# Editing an antibody Fv against an ImmA/IrrE family metallo-endopeptidase

The starting design is an antibody Fv placed against an ImmA/IrrE family metallo-endopeptidase from Ligilactobacillus. All structures and binding outcomes described here come from computation, not experiment.

Target sequence: MDQKIRDMLNEYDIVLRYSSLLEDEGFYIPEMNIIVINSNLDEIEQLKVVLHELTHAANHREDAQLYEKVETLKRSMECEANKLMVSGMLDEYMSRTDLEPYEVNYANFLAGSKLEPSYDTLVIQLLKQKMMGMSF

Starting design: VH: QVQLVQSGAEVKKPGSSVKVSCKSSGGFSSNEAISWVRQAPGQGLDWMGGIVPIYDITAYAQKFQGRVTISADIFSNTAYMELNSLTSEDTAVYFCARLLFSGDYSGMDVWGQGTTVTVSS VL: QSALTQPPAVSGTPGQRVTISCSGSDSNSIGNKVNWYQQFPGTAPKLLIYSNNNRPSVVPDRFSGSKSGTSASLAISGLQSEDEAEYYCAAALNSDRGGVFGGGTQLTVL

Predicted complex (target, then binder):
């Protein structure tokens, strides 16, 4: 994730700076070709802000290619965050119910966790991965 | 109403340096940069670089990289531009301008009066 | 040469509407936010239009800006003799690593 962002910044010659003095999360200055990020944010928030400011840069330059690259990275980050969230919820569920991954009914889990039914494919895949991880 | 007041005209010899000051009557805020723009006689506007004074963050136009140094003193509300290794081609009026930036907006909304720098051999 | 191309000169008579164009030197490189500056001889530039079509409150409403594709325009309606000045477009471009000014357009009021 960080390397793809750095490669993108280098390709477009956008300068990235950090400051602990910022009151806001970050900003983009088109004329200076610079993005400044609040260094007090944790790493995940910093990445989200960098991508947000890159969206401003892409829009300001009318650069559809940069915009598409930024949106792809944002979706990848959201997908990974959802995976970690659901995986943690599955771990808690199995611990609370004393179930092994092969014993979990994904539909019962989804209903009990108040997750949308569209999470079914992700839950099934995560259960398969946790079954393989049981080999120690 | 913010005003930018620049230092007076300068006459310099080739090979020397010049440092132009730009004092802001209202001080600096976190959403403003001070840009430096020059205009040679009979020519257009040429952006040199800028600084965000509150954060001491600078950027320079490629053409001037290595010859120009931009700085600011937030306690005296003054920005500076120093240009080294002067030649006669550096004879110009040098402007400072407040670059205001916020969300989807950016623009140089307040300009100094300009400082004439003459480089003569 | 500037990456932003403007006609070197335009002219009009009082009361007329004139336009000044600004285009990227190649393809679609004018960006999405174009500013316009007005400069009278011997004075500093003044921000006239920002972000394509926004006018600071001190600027008369007969000045307007627009952008279409790779071209931007400044329009001056009801032309007055005091509008005689140099006009610059400005944008942030990929090719120039940030801010750039057009070459300027001298407006003459006949």
């Amino acid at each position: 994730m960080d390397q793809k962002i750095r490669d993108m910044l280098n390709e477009y010659d956008i300068v990235l700076r950090y400051s602990s003095l910022l009151e806001d999360e970050g900003f983009y200055i088109p004329e200076m070709n610079i993005i400044v990020i609040n260094s007090n944010l944790d790493e995940i928030e910093q990445l989200k802000v960098v991508l947000h400011e890159l969206t401003h840069a892409a829009n300001h330059r009318e650069d559809a290619q940069l915009y598409e690259k930024v949106e792809t990275l944002k979706r990848s980050m959201e997908c990974e965050a959802n995976k970690l969230m659901v995986s943690g919820m599955l771990d808690e569920y199995m611990s609370r119910t004393d179930l092994e991954p092969y014993e979990v009914n994904y539909a019962n889990f989804l209903a009990g966790s108040k997750l949308e039914p569209s999470y079914d494919t992700l839950v099934i895949q995560l259960l398969k991965q946790k079954m393989m991880g049981m080999s120690f | 109403q913010v005003q930018l007041v620049q230092s007076g005209a300068e006459v310099k010899k080739p090979g020397s340096s010049v440092k132009v000051s730009c004092k802001s009557s209202g001080g600096f805020s976190s959403n403003e940069a001070i840009s430096w723009v020059r205009q040679a006689p009979g020519q257009g506007l040429d952006w040199m670089g800028g600084i965000v004074p509150i954060y001491d963050i600078t950027a320079y136009a490629q053409k001037f990289q290595g010859r120009v140094t931009i700085s600011a003193d937030i306690f005296s509300n003054t920005a500076y531009m120093e240009l080294n290794s002067l030649t006669s081609e550096d004879t110009a009026v040098y402007f400072c301008a407040r670059l205001l930036f916020s969300g989807d907006y950016s623009g140089m909304d307040v300009w100094g009066q300009g400082t004439t720098v003459t480089v003569s051999s | 040469q500037s990456a932003l191309t403007q006609p070197p000169a335009v002219s009009g008579t009082p009361g007329q509407r004139v336009t000044i164009s600004c285009s990227g030197s190649d393809s679609n490189s004018i960006g999405n936010k174009v500013n316009w500056y007005q400069q009278f001889p011997g004075t500093a530039p003044k921000l006239l239009i920002y972000s394509n079509n926004n006018r600071p409150s001190v600027v008369p409403d007969r000045f307007s800006g627009s952008k279409s594709g790779t071209s931007a325009s400044l329009a001056i309606s009801g032309l007055q003799s005091e509008d005689e000045a140099e006009y610059y477009c400005a944008a942030a471009l990929n090719s120039d690593r940030g801010g750039v000014f057009g070459g300027g357009t001298q407006l003459t009021v006949l």

Residues are numbered sequentially along each chain, not by an antibody convention. Binder residues carry VH or VL, and all others belong to the target.

VH covers a largely hydrophobic patch: VH Y55 lies against target L21, L22 and F27, VH F101 against F27 and I29, and VH W47, V52 and A59 around M32. Target E31 hydrogen-bonds to VH S106 and the backbone of VL G99. VL meets the polar stretch from target N59 to D63, with salt bridges from VL K67 to E62 and VL R97 to D13. Each variant is built on the baseline, the best design so far, and compared with it.

Variant 1. VH A33->D + VL G31->A + VL K33->D + VL G99->Y. VH A33 grazes target M32 and VL G31 grazes H60 to E62, while VL K33 rests on H60 and VL G99 makes its backbone bond to E31. The modelled interaction gets far weaker, and the baseline stays. No reliable pose emerges. A charge beside M32 or a ring crowding E31 could be responsible, but the edits cannot be separated.

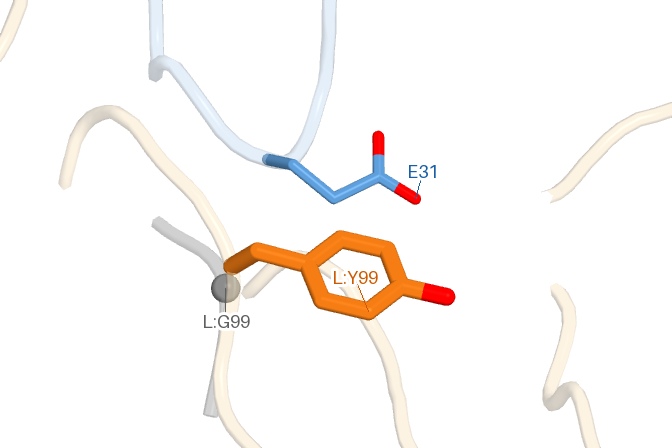
VL G99->Y beside target E31, with the variant laid onto the earlier pose, the old side chain gray, the new one orange and the target blue. In every panel, a dashed line is a polar contact in that particular model; the text counts only contacts that most of the models share.

Variant 2. VL G31->D. The glycine only skims target H60, R61 and E62. The edit is predicted to be tolerated, with about no change, and is not kept. Aspartate skims the same residues without forming a salt bridge to R61, suggesting that this position contributes little.

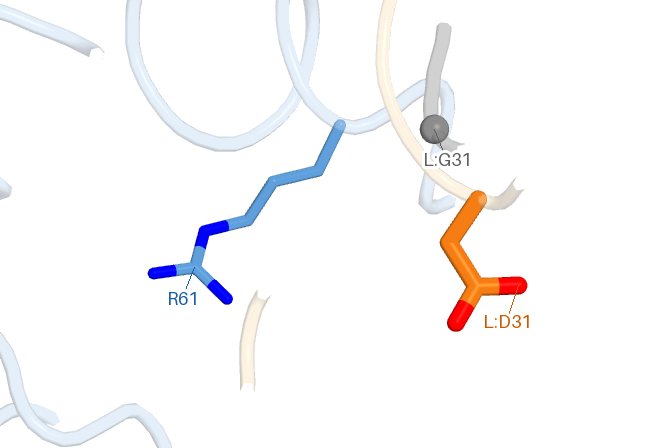
VL G31->D near target R61, with the old binder laid onto the new pose.

Variant 3. VL R97->P. The arginine, in CDR-L3, packs against target D13 and pairs with its charge. This variant is more likely to bind, by the model, and becomes the baseline. Proline gives up the salt bridge and rests on target N33. VH D104 and S106 also gain contacts, but they did so in variant 2 without benefit. A plausible explanation is that proline steadies the loop, which may be worth more than the ion pair.

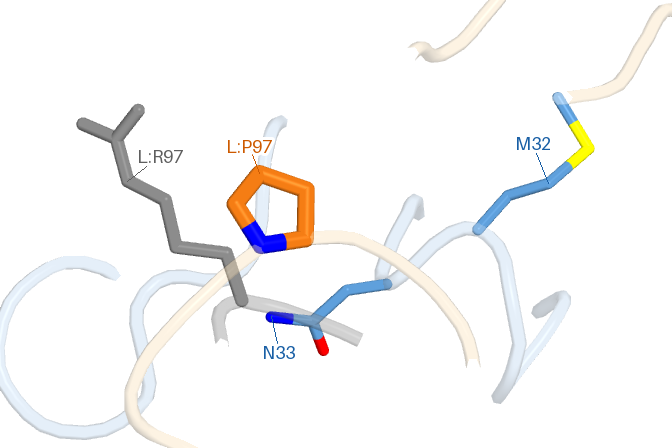
VL R97->P near target M32 and N33, with the old binder laid onto the new pose.

Variant 4. VH G50->M + VH T58->V + VH A59->M + VH L99->V. VH G50 and T58 lightly touch target M32, the latter also R17; VH A59 packs against M32 and VH L99 against E31. The result is a large predicted loss, and the set is dropped. The model finds no convincing pose. Two methionines may overfill the space that target M32 occupies, though neither is tested alone.

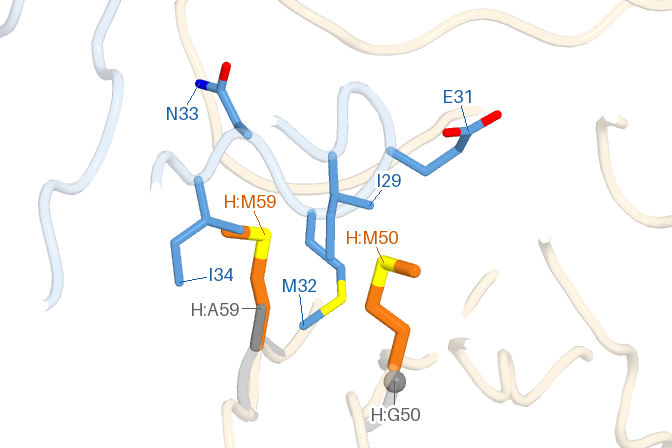
VH A59->M + VH G50->M around target I29 and E31 to I34, with the variant laid onto the earlier pose.

Variant 5. VL A92->L. In the baseline this CDR-L3 alanine just reaches target P30 and H60. The variant scores below the baseline and is set aside. Leucine settles against target N33 instead, perhaps because these surroundings do not let the larger side chain fit against P30.

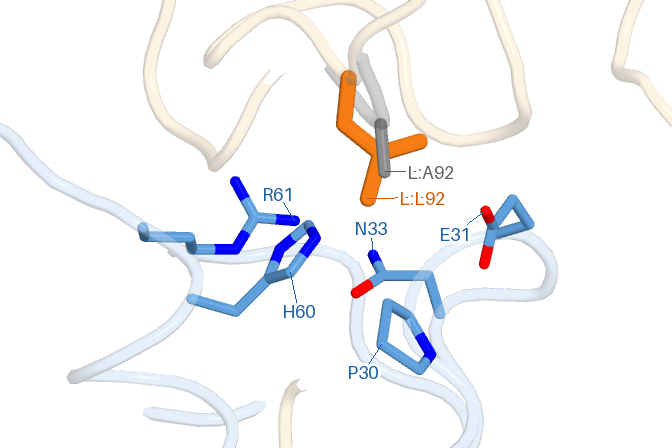
VL A92->L among target P30, E31, N33, H60 and R61.

Variant 6. VH V52->I + VH L99->I + VL K33->Y + VL A92->L. VH V52 contacts target M32 and VH L99 contacts E31. VL K33 now lies against H60 and E62, with a backbone bond to H60, and VL A92 remains marginal. The combination is predicted to be advantageous, and all four edits enter the baseline. VH I52 spans target F27, I29 and M32, VH I99 adds M32, and VL Y33 covers N59 and H60. VL L92 now fits against P30, H60 and R61, while VH D104 gains a hydrogen bond to H56. Fuller packing probably helps, but no single edit earns the credit. Leucine at VL 92 lost on its own, so its value appears to depend on its neighbours.

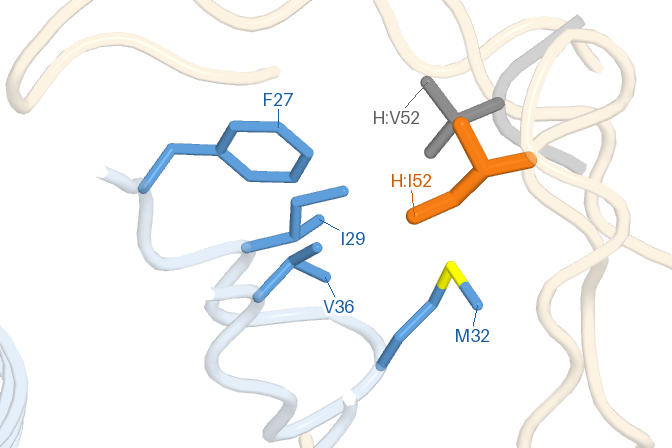
VH V52->I with target F27, I29, M32 and V36.

Variant 7. VL G99->F. The glycine now sits in light contact with target P30 and E31. By the model, this variant is much less likely to bind, so glycine stays. The ring presses on E31, which loses its hydrogen bond to VH S106 and its contact with VH M108; the bond from VH D104 to H56 also goes. There seems to be no room for an aromatic side chain here, consistent with variant 1.

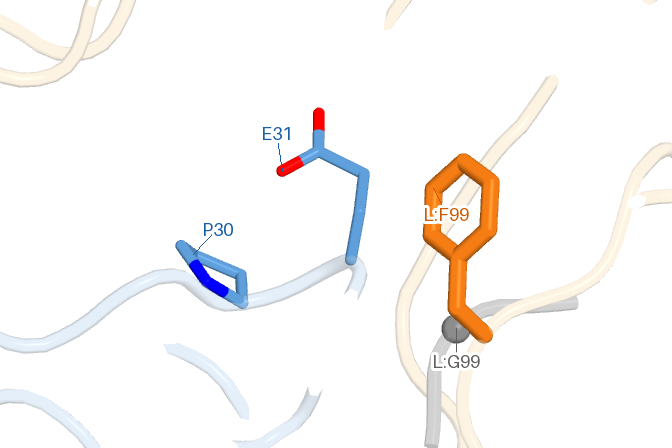
VL G99->F beside target P30 and E31.

Variant 8. VL D96->G. This CDR-L3 aspartate hydrogen-bonds to target R61 through its backbone. The variant scores far below the baseline and is discarded. No dependable pose is found. Glycine could in principle make the same bond, so the cause may be a loop that has become too flexible.

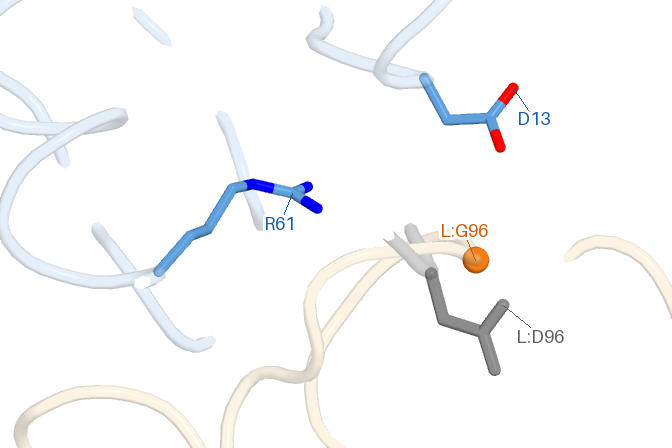
VL D96->G with target D13 and R61.

Variant 9. VH I57->N + VH G107->D + VL L92->S + VL G98->A. VH I57 lies on target R17 and V36, and the VH G107 backbone bonds to E31. VL L92 covers P30, H60 and R61, while VL G98 brushes P30, N33 and R61. The modelled interaction gets much weaker, leaving the baseline unchanged. VH N57 keeps the same neighbours but is more polar, VL S92 retains only R61, and VL A98 makes only light contacts. VH D107 loses the backbone bond and brings an acid near E31. Reduced hydrophobic packing and charge repulsion are both plausible causes.

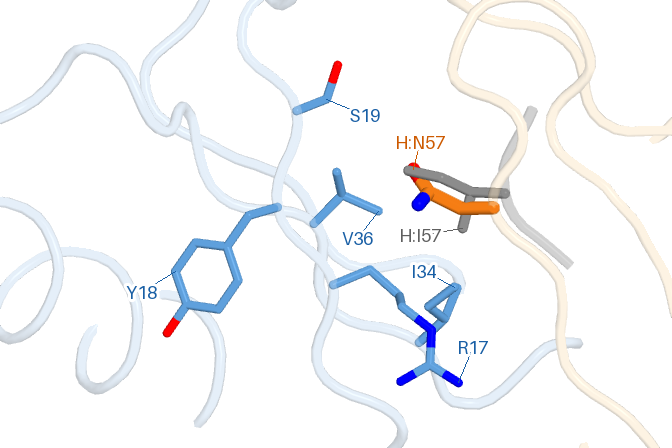
VH I57->N against target R17, Y18, S19, I34 and V36.

Variant 10. VH I52->V + VH S106->V + VL Y33->R + VL P97->K. VH I52 touches target F27, I29 and M32, and VH S106 hydrogen-bonds to E31. VL Y33 covers N59 and H60, and VL P97 now rests on D13. A large predicted loss follows, and none of these edits is kept. VH V52 reaches only M32, VH V106 has no stable contact, VL R33 holds H60 but not N59, and VL K97 forms no salt bridge with D13. VH Y105 picks up a bond to E31, apparently too little to offset the lost packing and the missing serine hydroxyl.

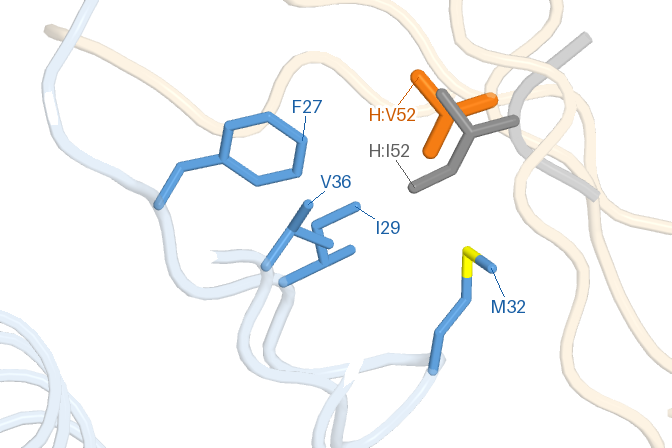
VH I52->V with target F27, I29, M32 and V36.

Variant 11. VH F101->Q + VL L92->R + VL N94->G + VL D96->S. VH F101 packs against target F27 and I29, and VL L92 against P30, H60 and R61. VL N94 bonds to the backbone of E62, and the VL D96 backbone bonds to R61. The set is predicted to be very damaging and is rejected. VH Q101 loses F27, and VL R92 puts a positive charge next to R61. VL G94 makes a backbone bond to R61, but VL S96 has no lasting contact. The lost ring and the like charges may both contribute.

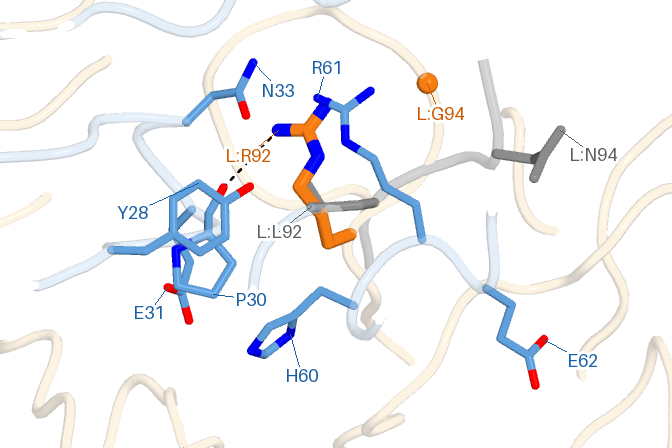
VL L92->R + VL N94->G near target Y28, P30, E31, N33 and H60 to E62.

Variant 12. VH I99->L + VL G31->N + VL N32->R + VL L92->R. VH I99 contacts target E31 and M32, and VL G31 skims H60 to E62. VL N32 lies against H60 and E62 with a backbone bond to H60, and VL L92 covers P30, H60 and R61. This design is far less likely to bind, by the model, and the baseline stands. It has no trustworthy pose. Two long, positive side chains near R61 may crowd and repel it, which would agree with variant 11.

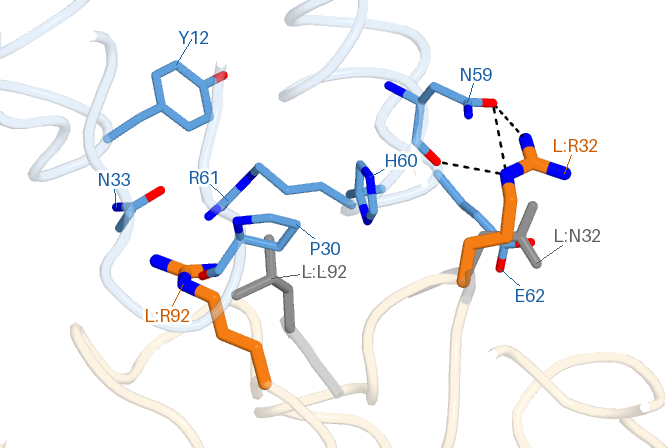
VL L92->R + VL N32->R near target Y12, P30, N33 and N59 to E62.

Variant 13. VH G107->A. The backbone of this CDR-H3 glycine hydrogen-bonds to target E31. The variant scores above the baseline and replaces it. Alanine touches E31 only lightly, VH S106 gains contact with P30, and VL N32 loses its packing on H60. These contacts do not clearly explain the gain. A methyl group may restrain the loop without the charge that aspartate brought in variant 9.

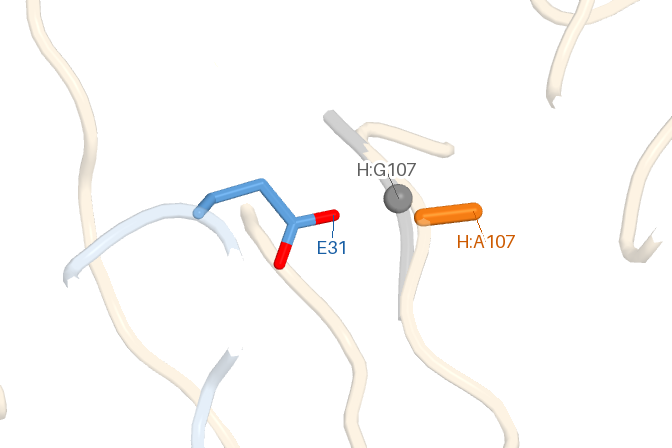
VH G107->A beside target E31.

Variant 14. VL D96->G. In the current baseline the aspartate makes only slight contact with target R61. The edit gives a predicted loss, smaller than in variant 8, and is not adopted. The glycine backbone bonds to target D13 and N33, and further hydrogen bonds appear elsewhere, while VL Y33 loses N59. Added bonds thus do not ensure a gain, and a looser loop is again a possible cause.

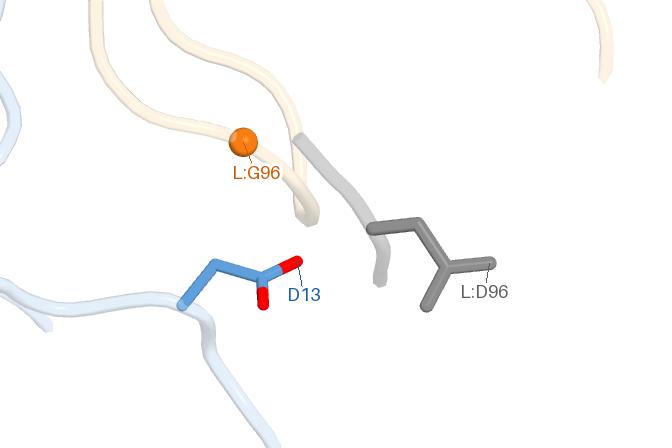
VL D96->G near target D13, with the old binder laid onto the new pose.

The best design is variant 13, carrying VH V52->I + VH L99->I + VH G107->A + VL K33->Y + VL A92->L + VL R97->P. It scores far above the start, although its predicted interface is only moderately certain.

Final design: VH: QVQLVQSGAEVKKPGSSVKVSCKSSGGFSSNEAISWVRQAPGQGLDWMGGIIPIYDITAYAQKFQGRVTISADIFSNTAYMELNSLTSEDTAVYFCARILFSGDYSAMDVWGQGTTVTVSS VL: QSALTQPPAVSGTPGQRVTISCSGSDSNSIGNYVNWYQQFPGTAPKLLIYSNNNRPSVVPDRFSGSKSGTSASLAISGLQSEDEAEYYCAALLNSDPGGVFGGGTQLTVL

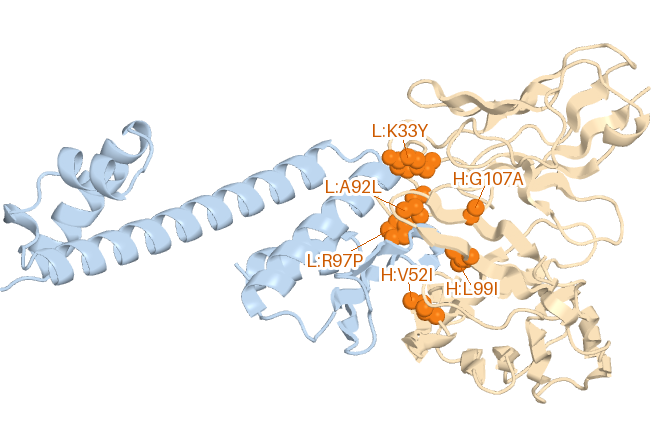
The final complex, with the target pale blue, the binder pale orange and the side chains that differ from the start as orange spheres.

The predictions favor hydrophobic cover for target F27, I29 and M32, supplied by VH I52 and F101 and flanked by VH W47, Y55, I57 and A59. Around target E31 they favor a hydrogen-bond donor at VH S106, packing from VH I99 and M108, and small, uncharged residues at VH 107 and VL 99. Along target H56 to E62, the preferred design combines polar contacts from VH D104 and VL N32, N94 and K67 with packing from VL Y33 and L92, the leucine having been favored only alongside other edits. In CDR-L3, the model prefers proline at VL 97 and aspartate at VL 96.

Single edits argue against an aromatic ring at VL 99 and glycine at VL 96. Combined edits suggest, less firmly, avoiding bulk at VH 50 and 59, acids beside target E31 or M32, and arginine close to target R61.